# Substitutions in a minibinder against the roco6 PH domain

A tryptophan on a β-strand was the most distinctive residue of this site on the PH domain of roco6, a probable serine/threonine-protein kinase from Dictyostelium discoideum. The binding changes described here, like the structures, were computational predictions and not experimental observations.

Target sequence: SGTKSDFITKKGRGGSTFGRKSWRLRWFVLSRFDKTLKYYSKQTDKEPSCSLILEGAWLEEISPPGYKVSLHLIHPEKRTMEMEFKSESEKSSWLTAINRVIN

Starting sequence of the 82-residue minibinder: MLRARYRFIDADGREQTQTAEQLNDDPIAATFAVLDAAGNVLIRIIGPRRTERELADFIAQRIRFTERGGRATEIEVEEFAA

Predicted structure:
């Protein structure tokens, strides 16, 4: 199929009185059909909490490598998403899939 | 593989020099190490394989984004064999 989906932990946009961000588990759906990355608060939700068209985006890994198993998705006109993965293998799989959609 | 050296004025008004050096030639996930003037790796960038012009344009865009409107100058891109 043209989609990839799974739960991924991402850094939240803030939600406390002091704007403190926290890490949240979200259902992510990547689609080659419309070149988007969406996430939902629950897998069963009908509407995404966020939908990002990937044109113009890129991925970054913060140095030093290995501190966290993470990827940062940067879209200069829209937003940044900070994602944390359970393993290097899971990160690699998502990295490849996302870059295929961006290209 | 490509290597770019460039200067820019950072968000604090200070002149900085960086090098973006390609680490692999993966058609889907080309990786560039961004090095400061001392040779420390600051970050790795993953994205599509780029031509010299595309890399220069990307560098300008990235600096503008990361340095609050900063402008990269003297972007010199060269091809090298790994």
């Amino acid at each position: 199929s043209g989609t990839k989906s799974d739960f991924i932990t991402k850094k939240g946009r803030g939600g406390s009185t002091f704007g403190r961000k926290s890490w949240r588990l979200r259902w992510f759906v990547l689609s080659r059909f419309d070149k988007t990355l969406k996430y939902y608060s629950k897998q069963t939700d009908k509407e995404p909490s966020c939908s990002l068209i990937l044109e113009g985006a890129w991925l970054e890994e913060i140095s030093p490598p290995g501190y966290k198993v993470s990827l940062h998705l940067i879209h200069p006109e829209k937003r940044t998403m900070e994602m944390e993965f359970k393993s290097e293998s899971e990160k690699s799989s998502w990295l490849t899939a996302i870059n295929r959609v961006i290209n | 593989m490509l290597r770019a050296r460039y200067r820019f004025i950072d968000a604090d008004g200070r002149e900085q020099t960086q090098t973006a050096e390609q680490l692999n030639d993966d058609p889907i996930a080309a990786t560039f190490a961004v090095l400061d003037a001392a040779g420390n790796v600051l970050i790795r960038i993953i994205g599509p394989r780029r031509t010299e012009r595309e890399l220069a344009d990307f560098i300008a865009q990235r600096i503008r984004f990361t340095e609050r409107g900063g402008r990269a100058t003297e972007i010199e891109v060269e091809e090298f064999a790994a």

In the starting design, the binder's fourth strand paired with the target strand running from Trp58 to Ile62. The binder's first helix lay against target Trp58, Glu60, Ile74 and Pro76, and a binder loop reached the target helix around Asn99. Each trial made substitutions in the best design so far, called the parent sequence, and was compared with it.

## I28Y and F58R

The first trial changed binder Ile28, a loop residue that rested on target Asn99 and Arg100 and made a backbone hydrogen bond to Asn103, and binder Phe58, a helix residue lying against target Trp58. Compared with the parent sequence, the pair was predicted to reduce affinity sharply. No reliable binding pose emerged, so neither new side chain could be assessed, and the pair was dropped.

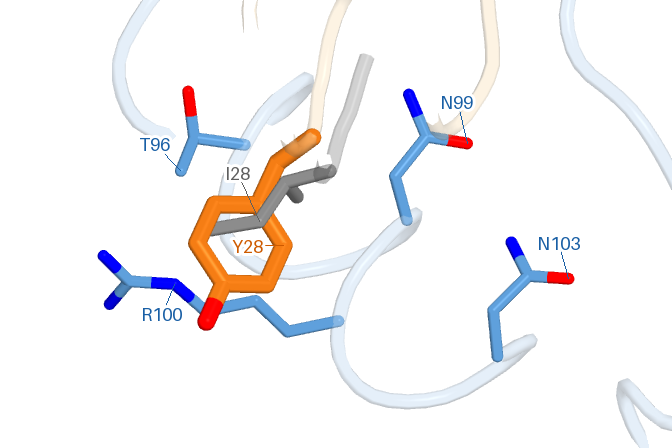
I28Y near target Asn99, Arg100 and Asn103, with the old side chain in gray, the new one in orange and target residues in blue. Throughout, dashed lines are the polar contacts of just the one model drawn; the text follows the consensus of the predictions, so the two can differ.

## R44Y

Binder Arg44, on the fourth strand, met target Glu61 through backbone hydrogen bonding, packing and a salt bridge. The predicted effect of R44Y on binding was essentially null, and arginine stayed. Tyrosine gave up the salt bridge but kept the other contacts, while the backbone of binder Ile28 gained a hydrogen bond to target Asn99. The charge pair therefore seemed dispensable.

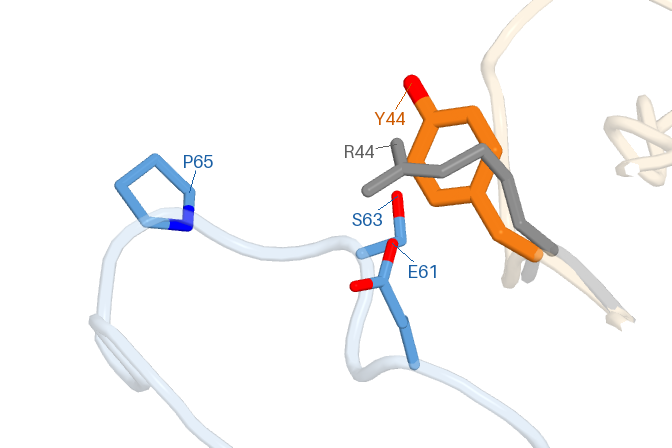
R44Y beside target Glu61, Ser63 and Pro65.

## A29S

Binder Ala29, on the third strand, only grazed target Leu95 and Asn99. A29S was a predicted improvement and was carried forward. The serine hydrogen-bonded to target Asn99, probably because its small hydroxyl could reach the amide with little added bulk. Binder Ile28 shifted its packing from target Asn99 and Arg100 to Asn103, and binder Ile46 lost contact with target Glu60.

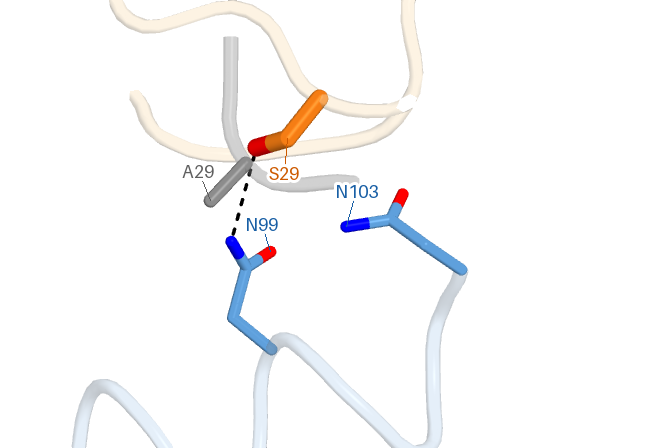
A29S near target Asn99 and Asn103, with the old binder laid onto the new pose.

## I43L

Binder Ile43, on the fourth strand, sat against target Glu60 and Ile62. The sequence containing I43L was predicted to bind more tightly and became the parent sequence. Leucine touched the same two residues, so the contacts did not explain the gain. Moving the branch point away from the backbone may have allowed a closer hydrophobic fit.

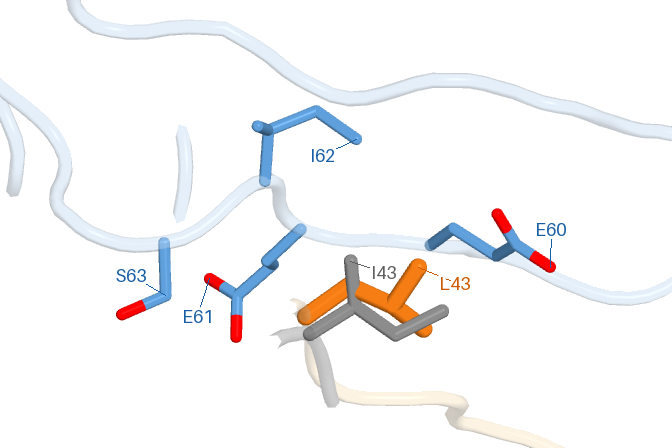
I43L against the target stretch from Glu60 to Ser63.

## G47I

Binder Gly47, late in the fourth strand, made only glancing contact with target Asn99 and Asn103. G47I was predicted to reduce affinity and was not kept. Isoleucine reached target Trp58, and binder Pro48 settled on target Ile102 and Asn103. However, binder Ile45, Ile46 and Gln61 lost their contacts with target Trp58, Leu95 and Pro76, respectively. The added bulk apparently disturbed the surrounding fit.

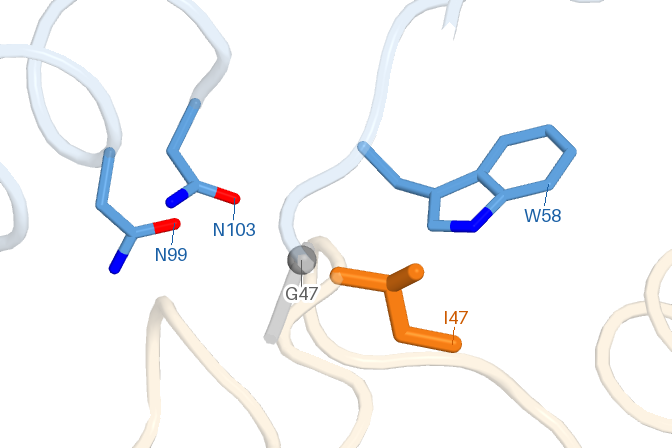
G47I with target Trp58, Asn99 and Asn103.

## V41E and L43F

Binder Val41, in a loop, had no lasting contact with the target, while Leu43 lay on target Glu60 and Ile62. The predicted effect of V41E with L43F was strongly unfavorable, and both were discarded. The glutamate touched and hydrogen-bonded to target Ser63. The phenylalanine kept Glu60 but lost Ile62, and binder Phe65 left target Ile74. The ring may have fitted poorly, though this trial alone could not separate the substitutions.

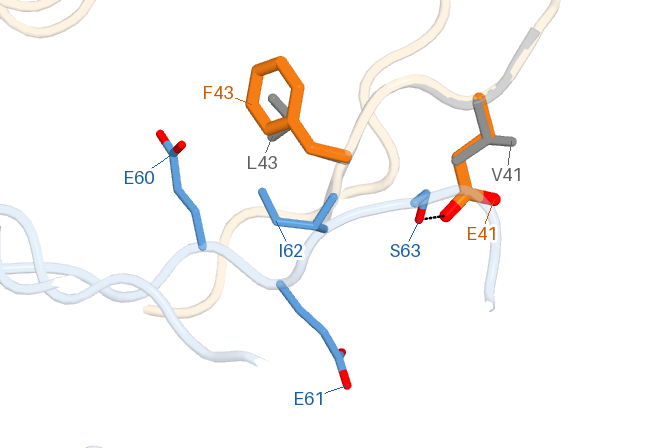
V41E and L43F along target Glu60, Glu61, Ile62 and Ser63.

## F58L and Q61I

On the binder's helix, Phe58 touched target Trp58 and Gln61 touched target Pro76. F58L with Q61I gave no appreciable predicted change, so the parent sequence stood. Each new side chain kept the same partner. Binder Pro48 gained target Ile102, while binder Phe65 lost target Ile74. At least in this combination, an aliphatic residue seemed able to cover the tryptophan in place of an aromatic ring.

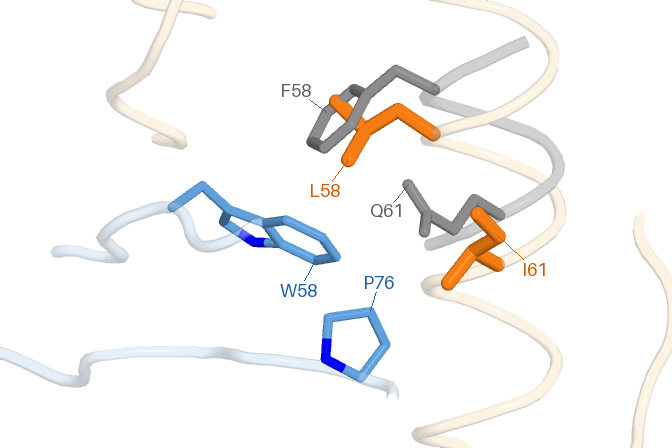
F58L and Q61I with target Trp58 and Pro76.

## L43T and F58N

This trial placed small polar residues at binder Leu43, which contacted target Glu60 and Ile62, and binder Phe58, which contacted target Trp58. The resulting sequence was predicted to bind far more loosely and was set aside. It had no dependable pose. Removing two hydrophobic contacts together was a plausible cause, but the share of each was unknown.

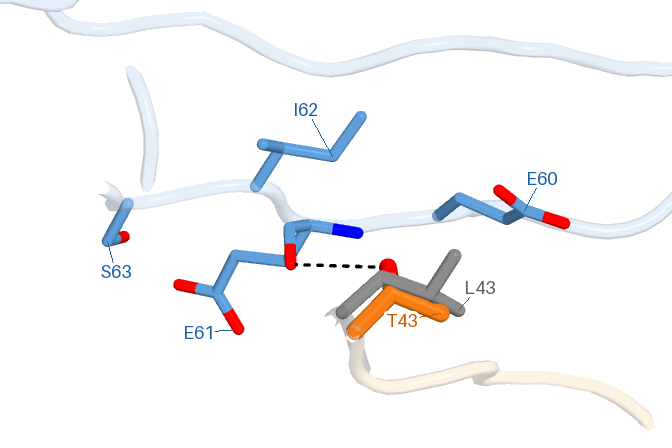
L43T beside the target stretch from Glu60 to Ser63.

## S29T and L42Y

Binder Ser29 hydrogen-bonded to target Asn99, and binder Leu42, on the fourth strand, only brushed target Ile62. S29T with L42Y was predicted to reduce affinity greatly, and neither was kept. Threonine lost the hydrogen bond and made only marginal contact with Asn99 and Asn103, while the tyrosine's backbone bonded to that of target Ser63. Threonine's extra methyl may have misdirected its hydroxyl, although the tyrosine could also have been responsible.

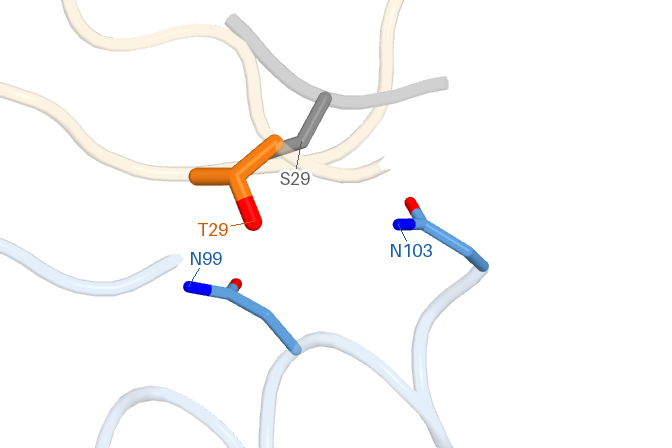
S29T near target Asn99 and Asn103.

## P48V and F58R

Binder Pro48, on the fourth strand, lightly touched target Ile102 and Asn103, and binder Phe58 lay on target Trp58. The computed effect of P48V with F58R was strongly unfavorable, leaving the parent sequence in place. Valine made no consistent contact. Arginine still met Trp58, as did binder Gln61, which left target Pro76. Binder Arg62 lost its salt bridge to target Glu60, and binder Ile28 lost target Asn103. A second positive charge near Arg62 may have unsettled the helix face, but F58R was never tried alone.

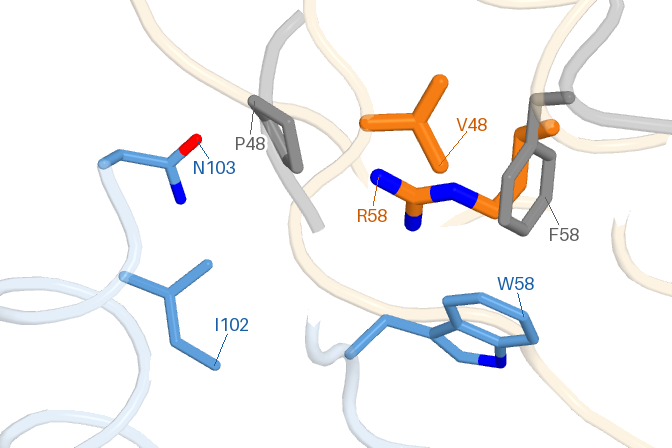
P48V and F58R with target Trp58, Ile102 and Asn103.

## I46F and R62N

Binder Ile46 paired with the backbone of target Leu59 and packed against Leu59, Glu61, Leu95 and Asn99. Binder Arg62, on the helix, lay against target Trp58 and formed a salt bridge with Glu60. I46F with R62N was a large predicted regression and was abandoned. Phenylalanine kept the backbone bond but traded Asn99 for Glu60. Asparagine still touched Trp58 without the salt bridge, and binder Gln61 and Phe65 lost target Pro76 and Ile74, respectively. Either the larger ring or the missing charge could have loosened the interface.

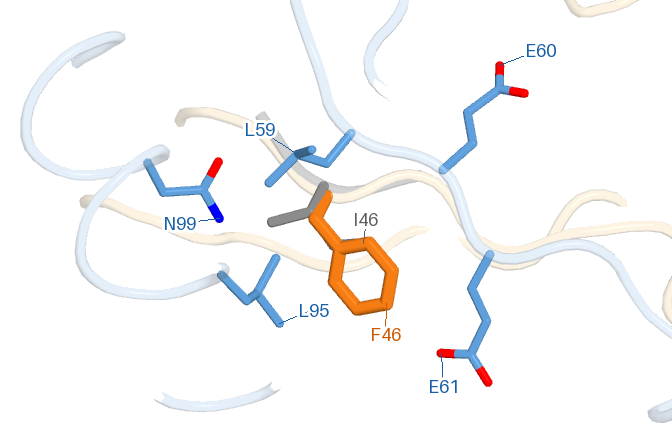
I46F among target Leu59, Glu60, Glu61, Leu95 and Asn99.

## V41E

Binder Val41, with no regular partner on the target, was next changed by itself. The sequence containing V41E was predicted to bind about as tightly as the parent sequence and was not adopted. Glutamate again hydrogen-bonded to target Ser63, perhaps too near solvent to contribute much. This pointed to L43F as the likelier cause of the earlier pair's loss.

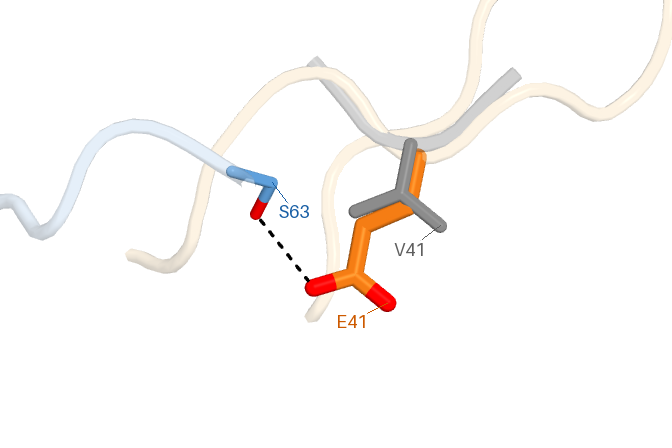
V41E beside target Ser63.

## L42A

Binder Leu42 had only a faint contact with target Ile62. L42A was predicted to preserve affinity, and leucine was retained. Alanine skimmed target Ile62 and Ser63, and binder Arg44 gained a hydrogen bond to Ser63. The leucine side chain appeared to add little to the interface.

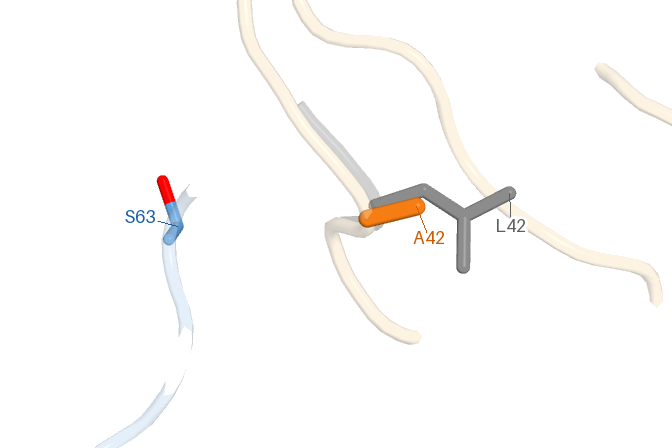
L42A beside target Ser63.

## R44K and F65I

Binder Arg44 held target Glu61 by backbone hydrogen bonding and a salt bridge, and binder Phe65, on the helix, rested on target Ile74 and Pro76. The predicted effect of R44K with F65I was favorable, and both entered the parent sequence. Lysine kept the backbone pairing without the salt bridge. Isoleucine kept Pro76 and exchanged Ile74 for target Trp58, while binder Gln61 left Pro76. Extra hydrophobic cover on the tryptophan may have helped, but neither substitution was isolated.

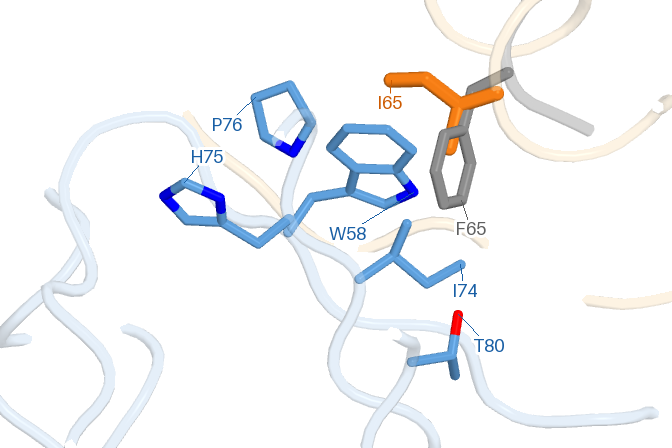
F65I with target Trp58, Ile74 and Pro76.

## G47L

Binder Gly47, which scarcely reached target Asn99 and Asn103, was changed to leucine. G47L was a large predicted regression, and glycine stayed. Leucine met target Trp58 and binder Pro48 gained target Asn103, so the contacts alone did not account for the loss. Taken with G47I, the result suggested that this position needed glycine's small size or backbone freedom.

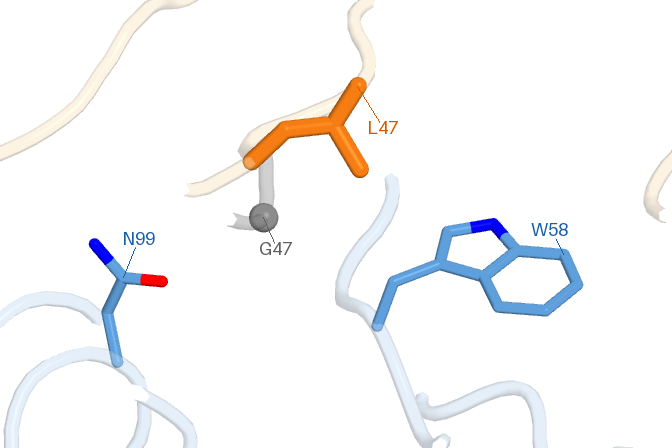
G47L with target Trp58 and Asn99.

## L43T and R62L

Binder Leu43 lay on target Glu60 and Ile62, while binder Arg62 touched target Trp58 and paired its charge with Glu60. The sequence containing L43T and R62L was predicted to bind much more weakly and was dropped. No trustworthy pose was obtained. Both designs with L43T ended this way, which cast suspicion on threonine, but each also altered a contact with the target's tryptophan.

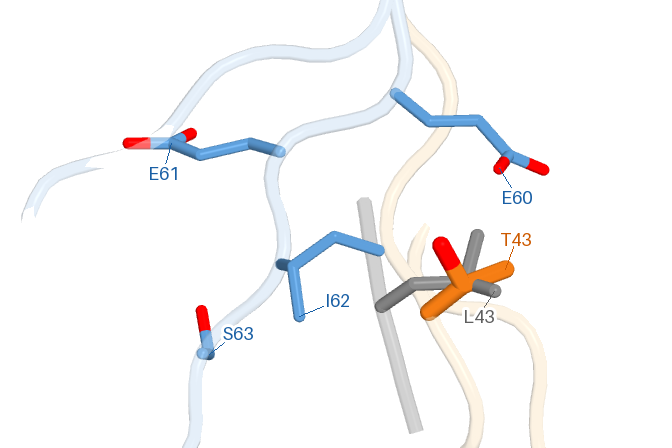
L43T next to target Glu60, Glu61, Ile62 and Ser63.

## I46D

Binder Ile46 bonded to the backbone of target Leu59 and nestled among Leu59, Glu61, Leu95 and Asn99. I46D was predicted to reduce affinity and was not carried forward. Aspartate kept the backbone bond and touched Glu61 and Leu95, but placed its negative charge close to that of Glu61. The hydrogen bonds from binder Ser29 to target Asn99 and from the backbone of binder Leu42 to target Ser63 disappeared. Charge repulsion and reduced hydrophobic packing were the likely causes.

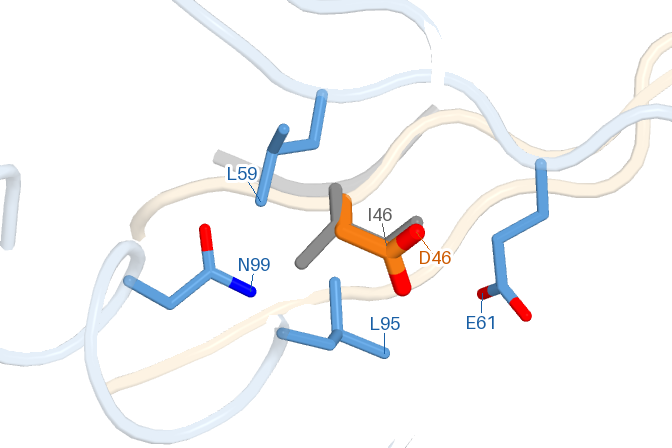
I46D among target Leu59, Glu61, Leu95 and Asn99.

## R62P

Binder Arg62 lay along target Trp58 and formed the salt bridge to Glu60. The predicted effect of R62P was unfavorable, and arginine was kept. Proline had no sustained contact with the target. Binder Ile63 picked up target Trp58, while binder Ile65 lost target Pro76. Besides removing arginine's contacts, proline probably distorted the helix, as it has no backbone amide hydrogen to donate.

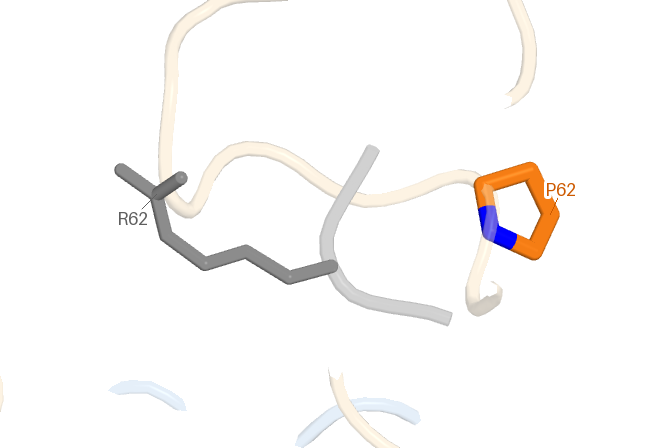
R62P with the old binder laid onto the new pose and no target residue close enough to be drawn.

## The final design

The best design carried A29S, I43L, R44K and F65I. It was predicted to bind far better than the starting design, and its interface was modelled with confidence.

Final sequence: MLRARYRFIDADGREQTQTAEQLNDDPISATFAVLDAAGNVLLKIIGPRRTERELADFIAQRIRITERGGRATEIEVEEFAA

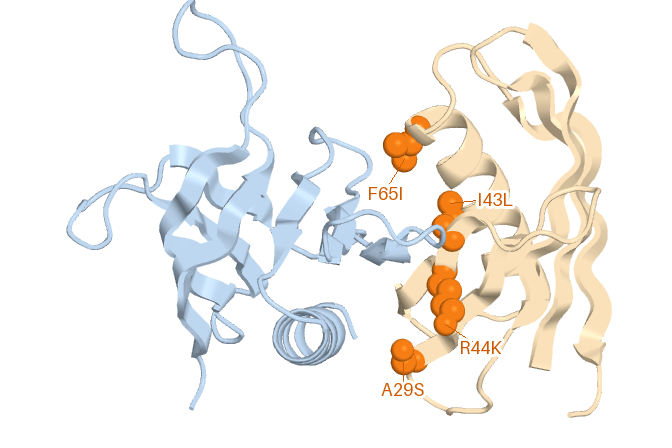
The final complex, with the target in pale blue, the binder in pale orange and the side chains that differ from the start as orange spheres.

## What the predictions favored at this site

The predictions favored a binder strand paired along the target's strand, with backbone hydrogen bonds from binder Leu42, Lys44 and Ile46 to target Ser63, Glu61 and Leu59. Aliphatic side chains suited this strand: leucine at binder position 43 against target Glu60 and Ile62, and isoleucine at 46 reaching target Leu95. A small hydroxyl at binder position 29 suited target Asn99.

On the binder's helix, the favored arrangement covered target Trp58 with hydrophobic residues at 58 and 65, plus an arginine at 62 that also paired with target Glu60. Binder positions 41, 42 and 44 tolerated the single substitutions tried, and a salt bridge to target Glu61 appeared unnecessary.

In the binder, the predictions argued against bulk at 47, negative charge at 46 and proline at 62. Phenylalanine or threonine at 43 and polar or charged residues at 58 also looked best avoided, although that evidence came from paired substitutions.